# A helical minibinder for a virion structural protein

The target is a virion structural protein, or possibly one domain of it, from a bacterial source: MATNFKNIIAKDVGTQRVAVYTTPAATSTTIIGMNIANLTGSMVDCSVEIGDEASNIGFLVKDMPIAPNSSMKPIGKGEKIVLDATNVLYVTSNQTDSLDVILSIVEIV

The starting binder has 71 residues: SYNMLINALEIKRKELLRLAKNGEDEEALALARQVTNEFQALAKLYSPDEEEEVEDMISPIVEEVLDEIFQ

Predicted starting complex, target first:
Amino acid sequence: MATNFKNIIAKDVGTQRVAVYTTPAATSTTIIGMNIANLTGSMVDCSVEIGDEASNIGFLVKDMPIAPNSSMKPIGKGEKIVLDATNVLYVTSNQTDSLDVILSIVEIV
Amino acid sequence: SYNMLINALEIKRKELLRLAKNGEDEEALALARQVTNEFQALAKLYSPDEEEEVEDMISPIVEEVLDEIFQ
Repeated sequence: MATNFKNIIAKDVGTQRVAVYTTPAATSTTIIGMNIANLTGSMVDCSVEIGDEASNIGFLVKDMPIAPNSSMKPIGKGEKIVLDATNVLYVTSNQTDSLDVILSIVEIV
Repeated sequence: SYNMLINALEIKRKELLRLAKNGEDEEALALARQVTNEFQALAKLYSPDEEEEVEDMISPIVEEVLDEIFQ
């Protein structure tokens, strides 16, 4: 059994949905923090989705506006988000090359 | 000595849970990361079986802290 603290970075997320993180086999992942920065001088809409092992999709936020040159945190304090093996966290923008994502996680293998 | 390492880890577990139960979530997470990294590194000084035992202690400690913080 192994415990790994990691930061995951997805740069310049745009209109094509990005799989920011996929939980490896035999691993349970807890998200301990997530920040999404709008890199542009325009308002950008951000969507964050979680996909489970059965390909069900749920939105943490959908088309959430982020002010110019600002950031948002889609997971509130005290919210526990667990990504079981094969689960995926996706981020999408309504504008090309508009978001940077930092995801902080703990993997327990 | 190996026993001193195990005793030190138990002391850290108690401190971690105290922080988490007191609502000092960011402090508890920072210490959990520090304890994990420190004790994983120290465990490499011991046999493979002893290293595995330390890791098997660390994982439940971190799970317990996460459960307390993110109820």

The site on the target combines strand residues Ala2, Thr3, Phe5, Thr30, Ile32, Val106 and Ile108 with loop residues Met1, Lys77, Gly78, Glu79 and Lys80. The binder meets it with helices 2 and 3. Every structure here is a model, and every statement about binding comes from a computed assessment of the interface, not a measurement. Each variant is built on the running best, initially the starting binder, and compared with it.

## Helix 2 over Phe5 and Ile32

What happens with R33I and E63H? Binder Arg33 lies against the target's Phe5, and binder Glu63 against its Ile108.

Result: Predicted binding is much weaker, and the model cannot place the binder reliably. Both substitutions replace a long, flexible, charged side chain with a stiffer one, which may fit poorly, but their effects cannot be separated.

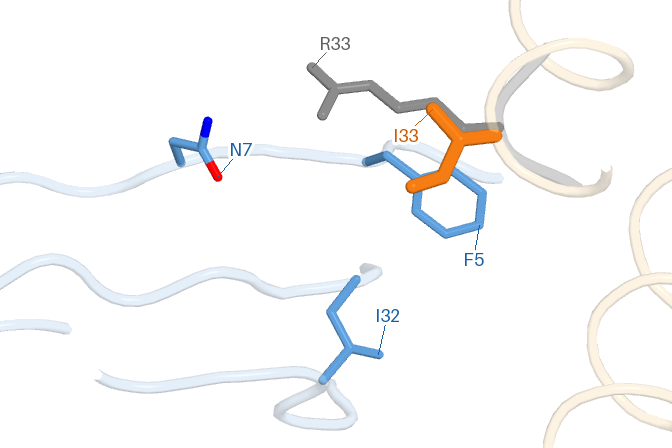
R33I is shown near target Phe5, Asn7 and Ile32, with the old side chain gray, the new one orange and the target's residues blue. Dashes in these pictures mark polar contacts in a single prediction; the text goes by what most predictions agree on, which may be fewer bonds.

How do L29V and A32I fare? Binder Leu29 rests on the target's Ile32, while binder Ala32 only grazes its Phe5.

Result: The variant comes out far behind in the prediction, again without a trustworthy bound structure. Valine shortens the reach of position 29, and isoleucine may crowd position 32. Both also branch at the beta carbon, which helices tend to disfavor.

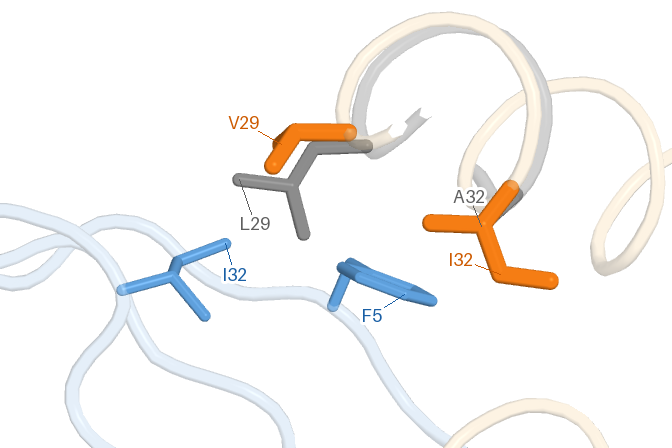
L29V and A32I are shown with target Phe5 and Ile32.

## The target's amino terminus and the rim

What do R33E and E55D do together? Binder Arg33 contacts target Phe5, and binder Glu55 contacts target Ala2.

Result: The pair is predicted to be neutral, so the running best stands. Glu33 and Asp55 keep the same partners, and binder Pro60 gains a contact with target Met1. Since the charge at 33 can be reversed, that contact probably relies on the side chain's carbon atoms.

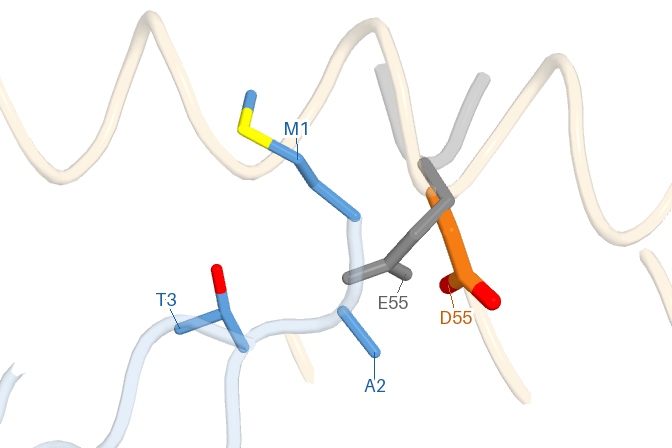
E55D is shown with target Met1, Ala2 and Thr3.

What is the effect of E26R and I69T? Neither Glu26 nor Ile69 of the binder has a lasting contact with the target.

Result: These substitutions are predicted to weaken binding and are dropped. The new residues make no lasting contact either, so contacts do not explain the loss.

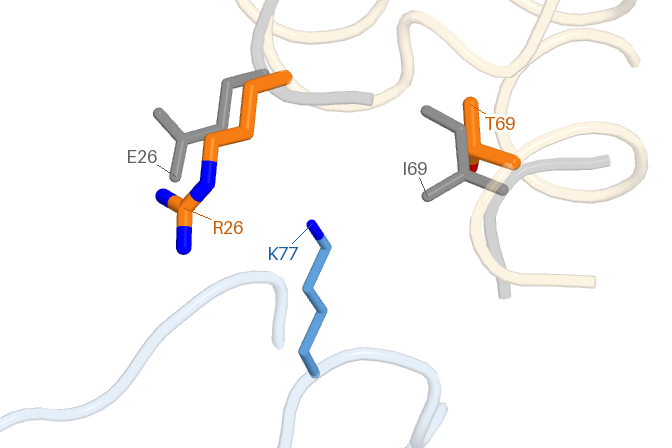
I69T and E26R are shown with target Lys77.

How does the interface respond to Q40R and E63Y? Binder Gln40 hydrogen-bonds to the backbone of target Thr3, and binder Glu63 lies on target Ile108.

Result: The combination is computed to be unfavorable. Arg40 keeps the hydrogen bond and Tyr63 still meets Ile108. Binder Pro60 picks up target Met1, but binder Val62 loses target Phe5. Either larger side chain may shift helix 3 away from that ring.

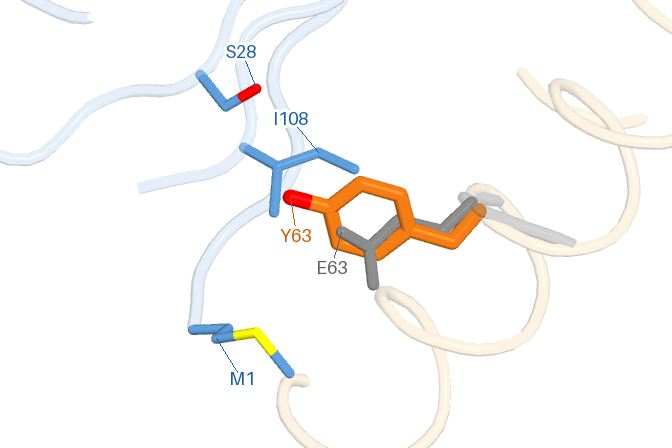
E63Y is shown with target Met1, Ser28 and Ile108.

What follows from R33E and S59A? Binder Arg33 sits against target Phe5. Binder Ser59 touches target Met1 and forms a hydrogen bond with target Thr3.

Result: The variant comes out ahead in the prediction and becomes the running best, with both substitutions carried forward. Glu33 stays on Phe5, and Ala59 stays on Met1 while giving up the hydrogen bond. Alanine favors a helix and has no hydroxyl to strip of water, which could outweigh the lost bond. The earlier neutral pair containing R33E points toward S59A, though neither is tested alone.

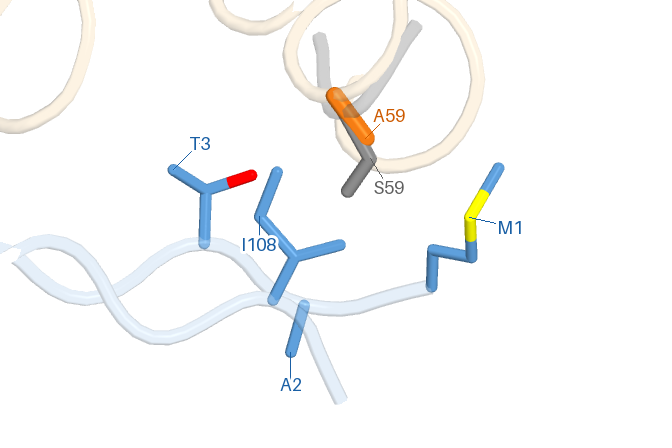
S59A is shown with target Met1, Ala2, Thr3 and Ile108.

Where do D25Q and E55D lead? In the running best, binder Asp25 just reaches target Lys77, and binder Glu55 brushes target Met1, Ala2 and Thr3.

Result: Predicted binding is weaker, and the pair is set aside. Gln25 makes fuller contact with Lys77, while the shorter Asp55 only skims Met1. Losing a negative charge near the lysine may cost more than the added contact returns, though the reduced reach at 55 could also contribute.

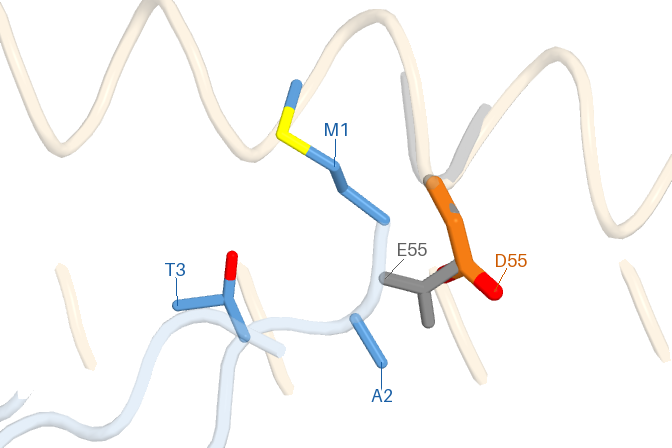
E55D is shown beside target Met1, Ala2 and Thr3.

## Around Thr3 and Phe5

What does T36L do on its own? Binder Thr36, on helix 2, nestles against target Thr3 and Phe5.

Result: The substitution is predicted to be deleterious. Leu36 touches both residues, but binder Gln40, one helical turn away, loses its hydrogen bond to the Thr3 backbone. Leucine is probably too large here and props the helix away from the strand.

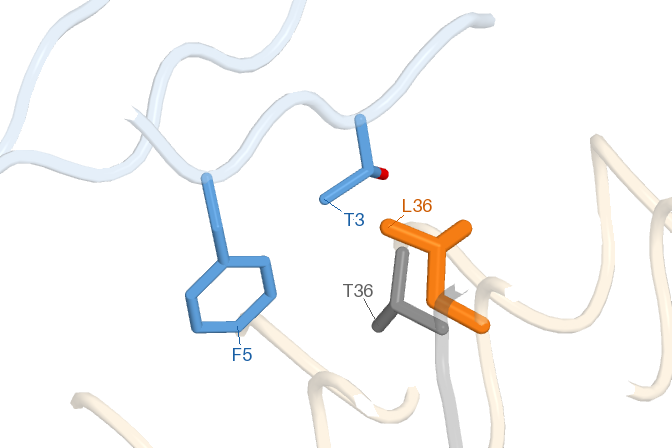
T36L is shown with target Thr3 and Phe5.

How do D25T and E33I compare with the running best? Binder Asp25 lightly touches target Lys77, and binder Glu33 lies along target Phe5.

Result: They come out behind in the prediction. Ile33 maintains the Phe5 contact, but Thr25 has no persistent partner. This is another loss that accompanies removal of the charge at 25, and also another with isoleucine at 33, so either could be responsible.

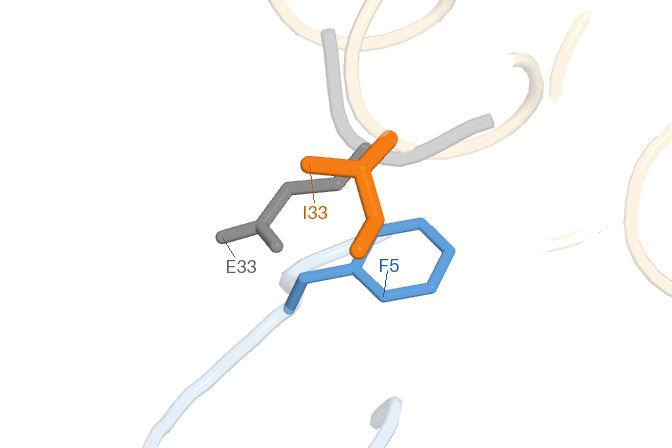
E33I is shown with target Phe5.

What about I58V alone? Binder Ile58, on helix 3, makes only glancing contact with target Thr3.

Result: This substitution is predicted to strengthen binding and joins the running best. Val58 is still marginal to Thr3, but binder Glu55 now settles against target Ala2. Removing one carbon may let this end of helix 3 sit closer to the target's amino terminus, so the benefit appears indirect.

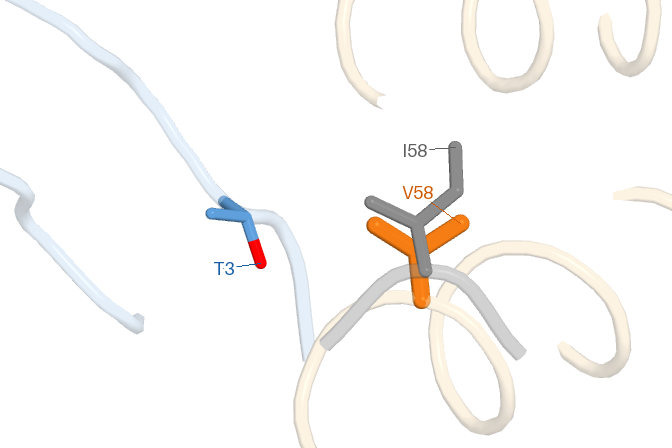
I58V is shown with target Thr3.

## Outer positions and the face of helix 3

What comes of L42R and E68I? Binder Leu42 and Glu68 both lack a regular partner on the target.

Result: Predicted binding is essentially unchanged, and neither substitution is kept. Arg42 and Ile68 also stay clear of the target, which probably explains why such different chemistry makes so little difference.

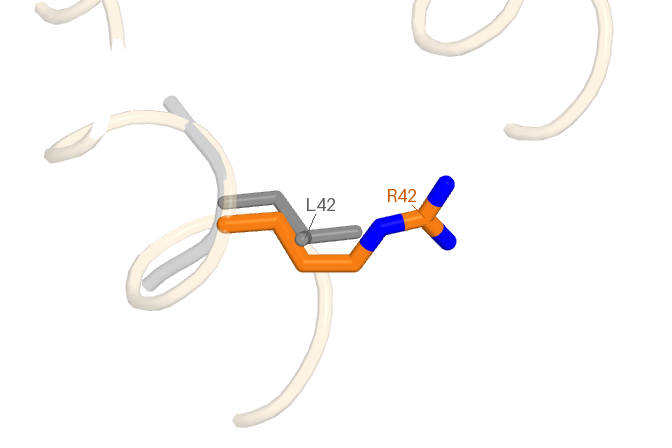
L42R is shown with no target residue close enough to be drawn.

How does E63L fare by itself? Binder Glu63 rests against the nonpolar side chain of target Ile108.

Result: It is predicted to be neutral, leaving the running best as it is. Leu63 makes the same contact. Leucine is a natural match for isoleucine, but the carbon stem of glutamate apparently serves as well in this setting.

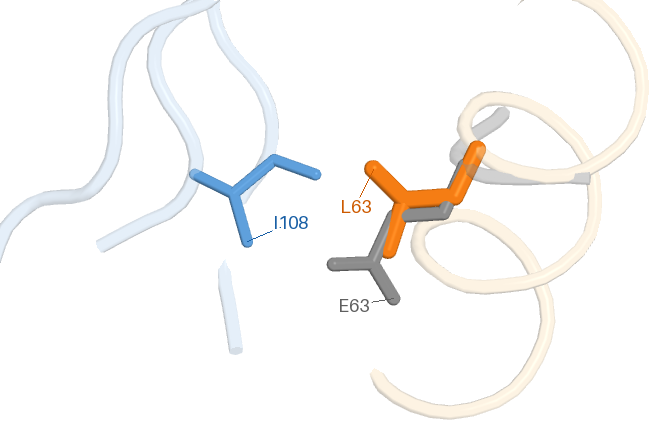
E63L is shown with target Ile108.

What happens with E26Q and L66Y? Binder Glu26 has no sustained target contact, whereas binder Leu66 fits against target Thr30 and Val106.

Result: The pair is computed to be strongly unfavorable, and no dependable binding arrangement emerges. L66Y is the likelier cause, since it puts a large ring and a hydroxyl where leucine meets the strands. E26Q cannot be cleared, however, as the other variant altering position 26 also falls behind.

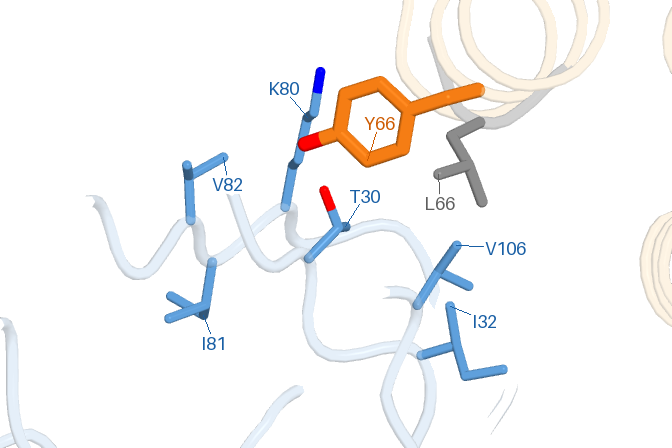
L66Y is shown with the variant laid onto the earlier design's pose, among target Thr30, Ile32, Lys80, Ile81, Val82 and Val106.

## Both helices against the strands

What is the effect of E33R and E55M? Binder Glu33 contacts target Phe5, and binder Glu55 contacts target Ala2.

Result: Predicted binding is far weaker, and the binder's position becomes too uncertain to assign contacts. Arginine occupies position 33 in the starting complex, so its return alone seems unlikely to explain so large a loss. Together the substitutions remove two negative charges and add a positive one, and methionine may suit the amino-terminal edge less well than an acid does.

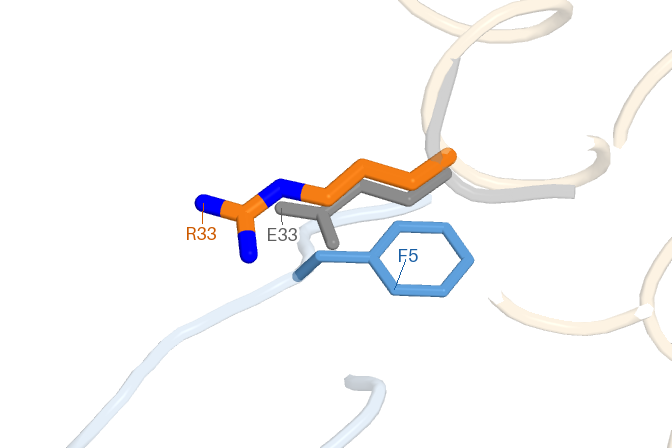
E33R is shown with target Phe5.

How do T36A and E63L work together? Binder Thr36 lies against target Thr3 and Phe5, and binder Glu63 against target Ile108.

Result: The pair is predicted to be beneficial, and both enter the running best. Ala36 and Leu63 retain those partners. In addition, binder Asp25 forms a salt bridge with target Lys77, and binder Ala59 reaches Ile108. Because E63L alone is neutral on the same background, T36A appears to supply the gain, possibly in cooperation with Leu63. A smaller residue at 36 may let the helices sit closer, consistent with the loss on enlarging it to leucine.

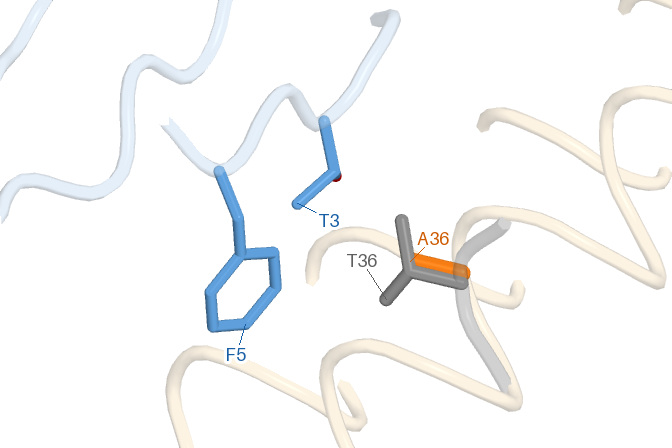
T36A is shown with target Thr3 and Phe5.

What do L29F and E33F bring? Binder Leu29 now only brushes target Phe5 and Ile32, while binder Glu33 lies against Phe5.

Result: The variant falls far behind in the prediction and is not kept. Phe29 contacts Ile32 and Phe33 contacts Phe5, so the contacts alone do not account for the loss. Two rigid rings one turn apart may be too bulky for close seating of helix 2.

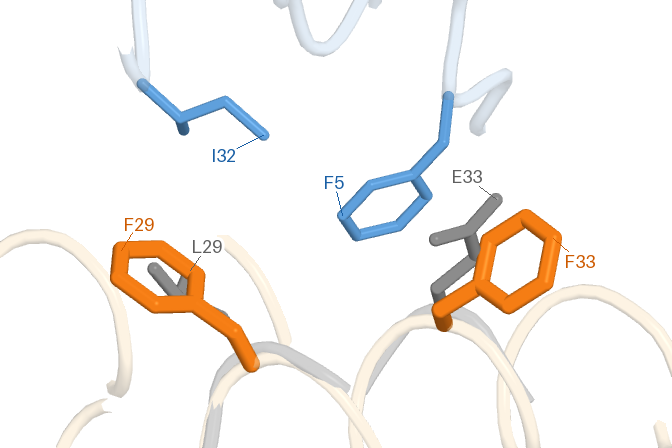
L29F and E33F are shown with target Phe5 and Ile32.

## What this target wants from a binder

The best design overall carries R33E, T36A, I58V, S59A and E63L: SYNMLINALEIKRKELLRLAKNGEDEEALALAEQVANEFQALAKLYSPDEEEEVEDMVAPIVLEVLDEIFQ

It comes out far ahead of the starting binder in the prediction, and its interface is modelled with confidence.

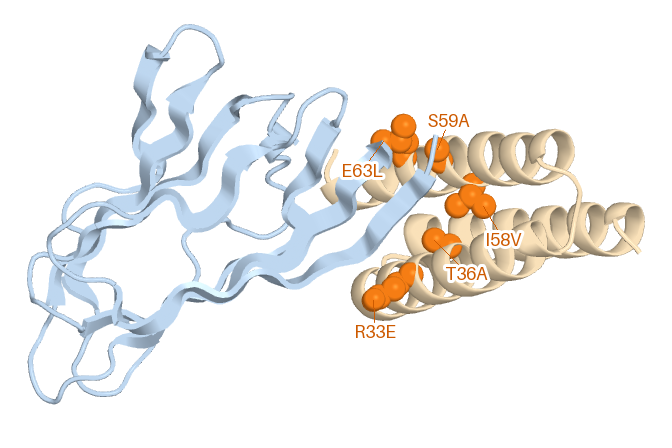
The whole final complex is shown with the target pale blue, the binder pale orange and the side chains that differ from the start as orange spheres.

The predictions favor small binder side chains near the target's first few residues: alanine at 36 against Thr3 and Phe5, alanine at 59 against Met1 and Ile108, and valine at 58. Larger nonpolar binder residues cover the rest, with Val62 on Thr3 and Phe5, Leu63 on Ile108, Leu66 on Thr30 and Val106, and Phe70 across Ile32 and Gly78 to Lys80. Binder Glu33 rests on Phe5 and Glu55 on Ala2.

Polar contacts frame this patch. Binder Gln40 and Asp56 hydrogen-bond to the backbones of target Thr3 and Met1, while binder Asp25 and Asp67 pair with target Lys77 and Lys80. Asp56, Val62, Asp67 and Phe70 are never varied, so their importance is inferred from the modelled contacts.

The predictions argue most directly against leucine at binder position 36. With less certainty, because these substitutions come in pairs, they disfavor rings at 29, 33, 63 and 66, beta-branched residues at 29, 32 and 33, and loss of the acids at 25, 26 and 55. Overall they favor a close fit edged with negative charge over added hydrophobic bulk.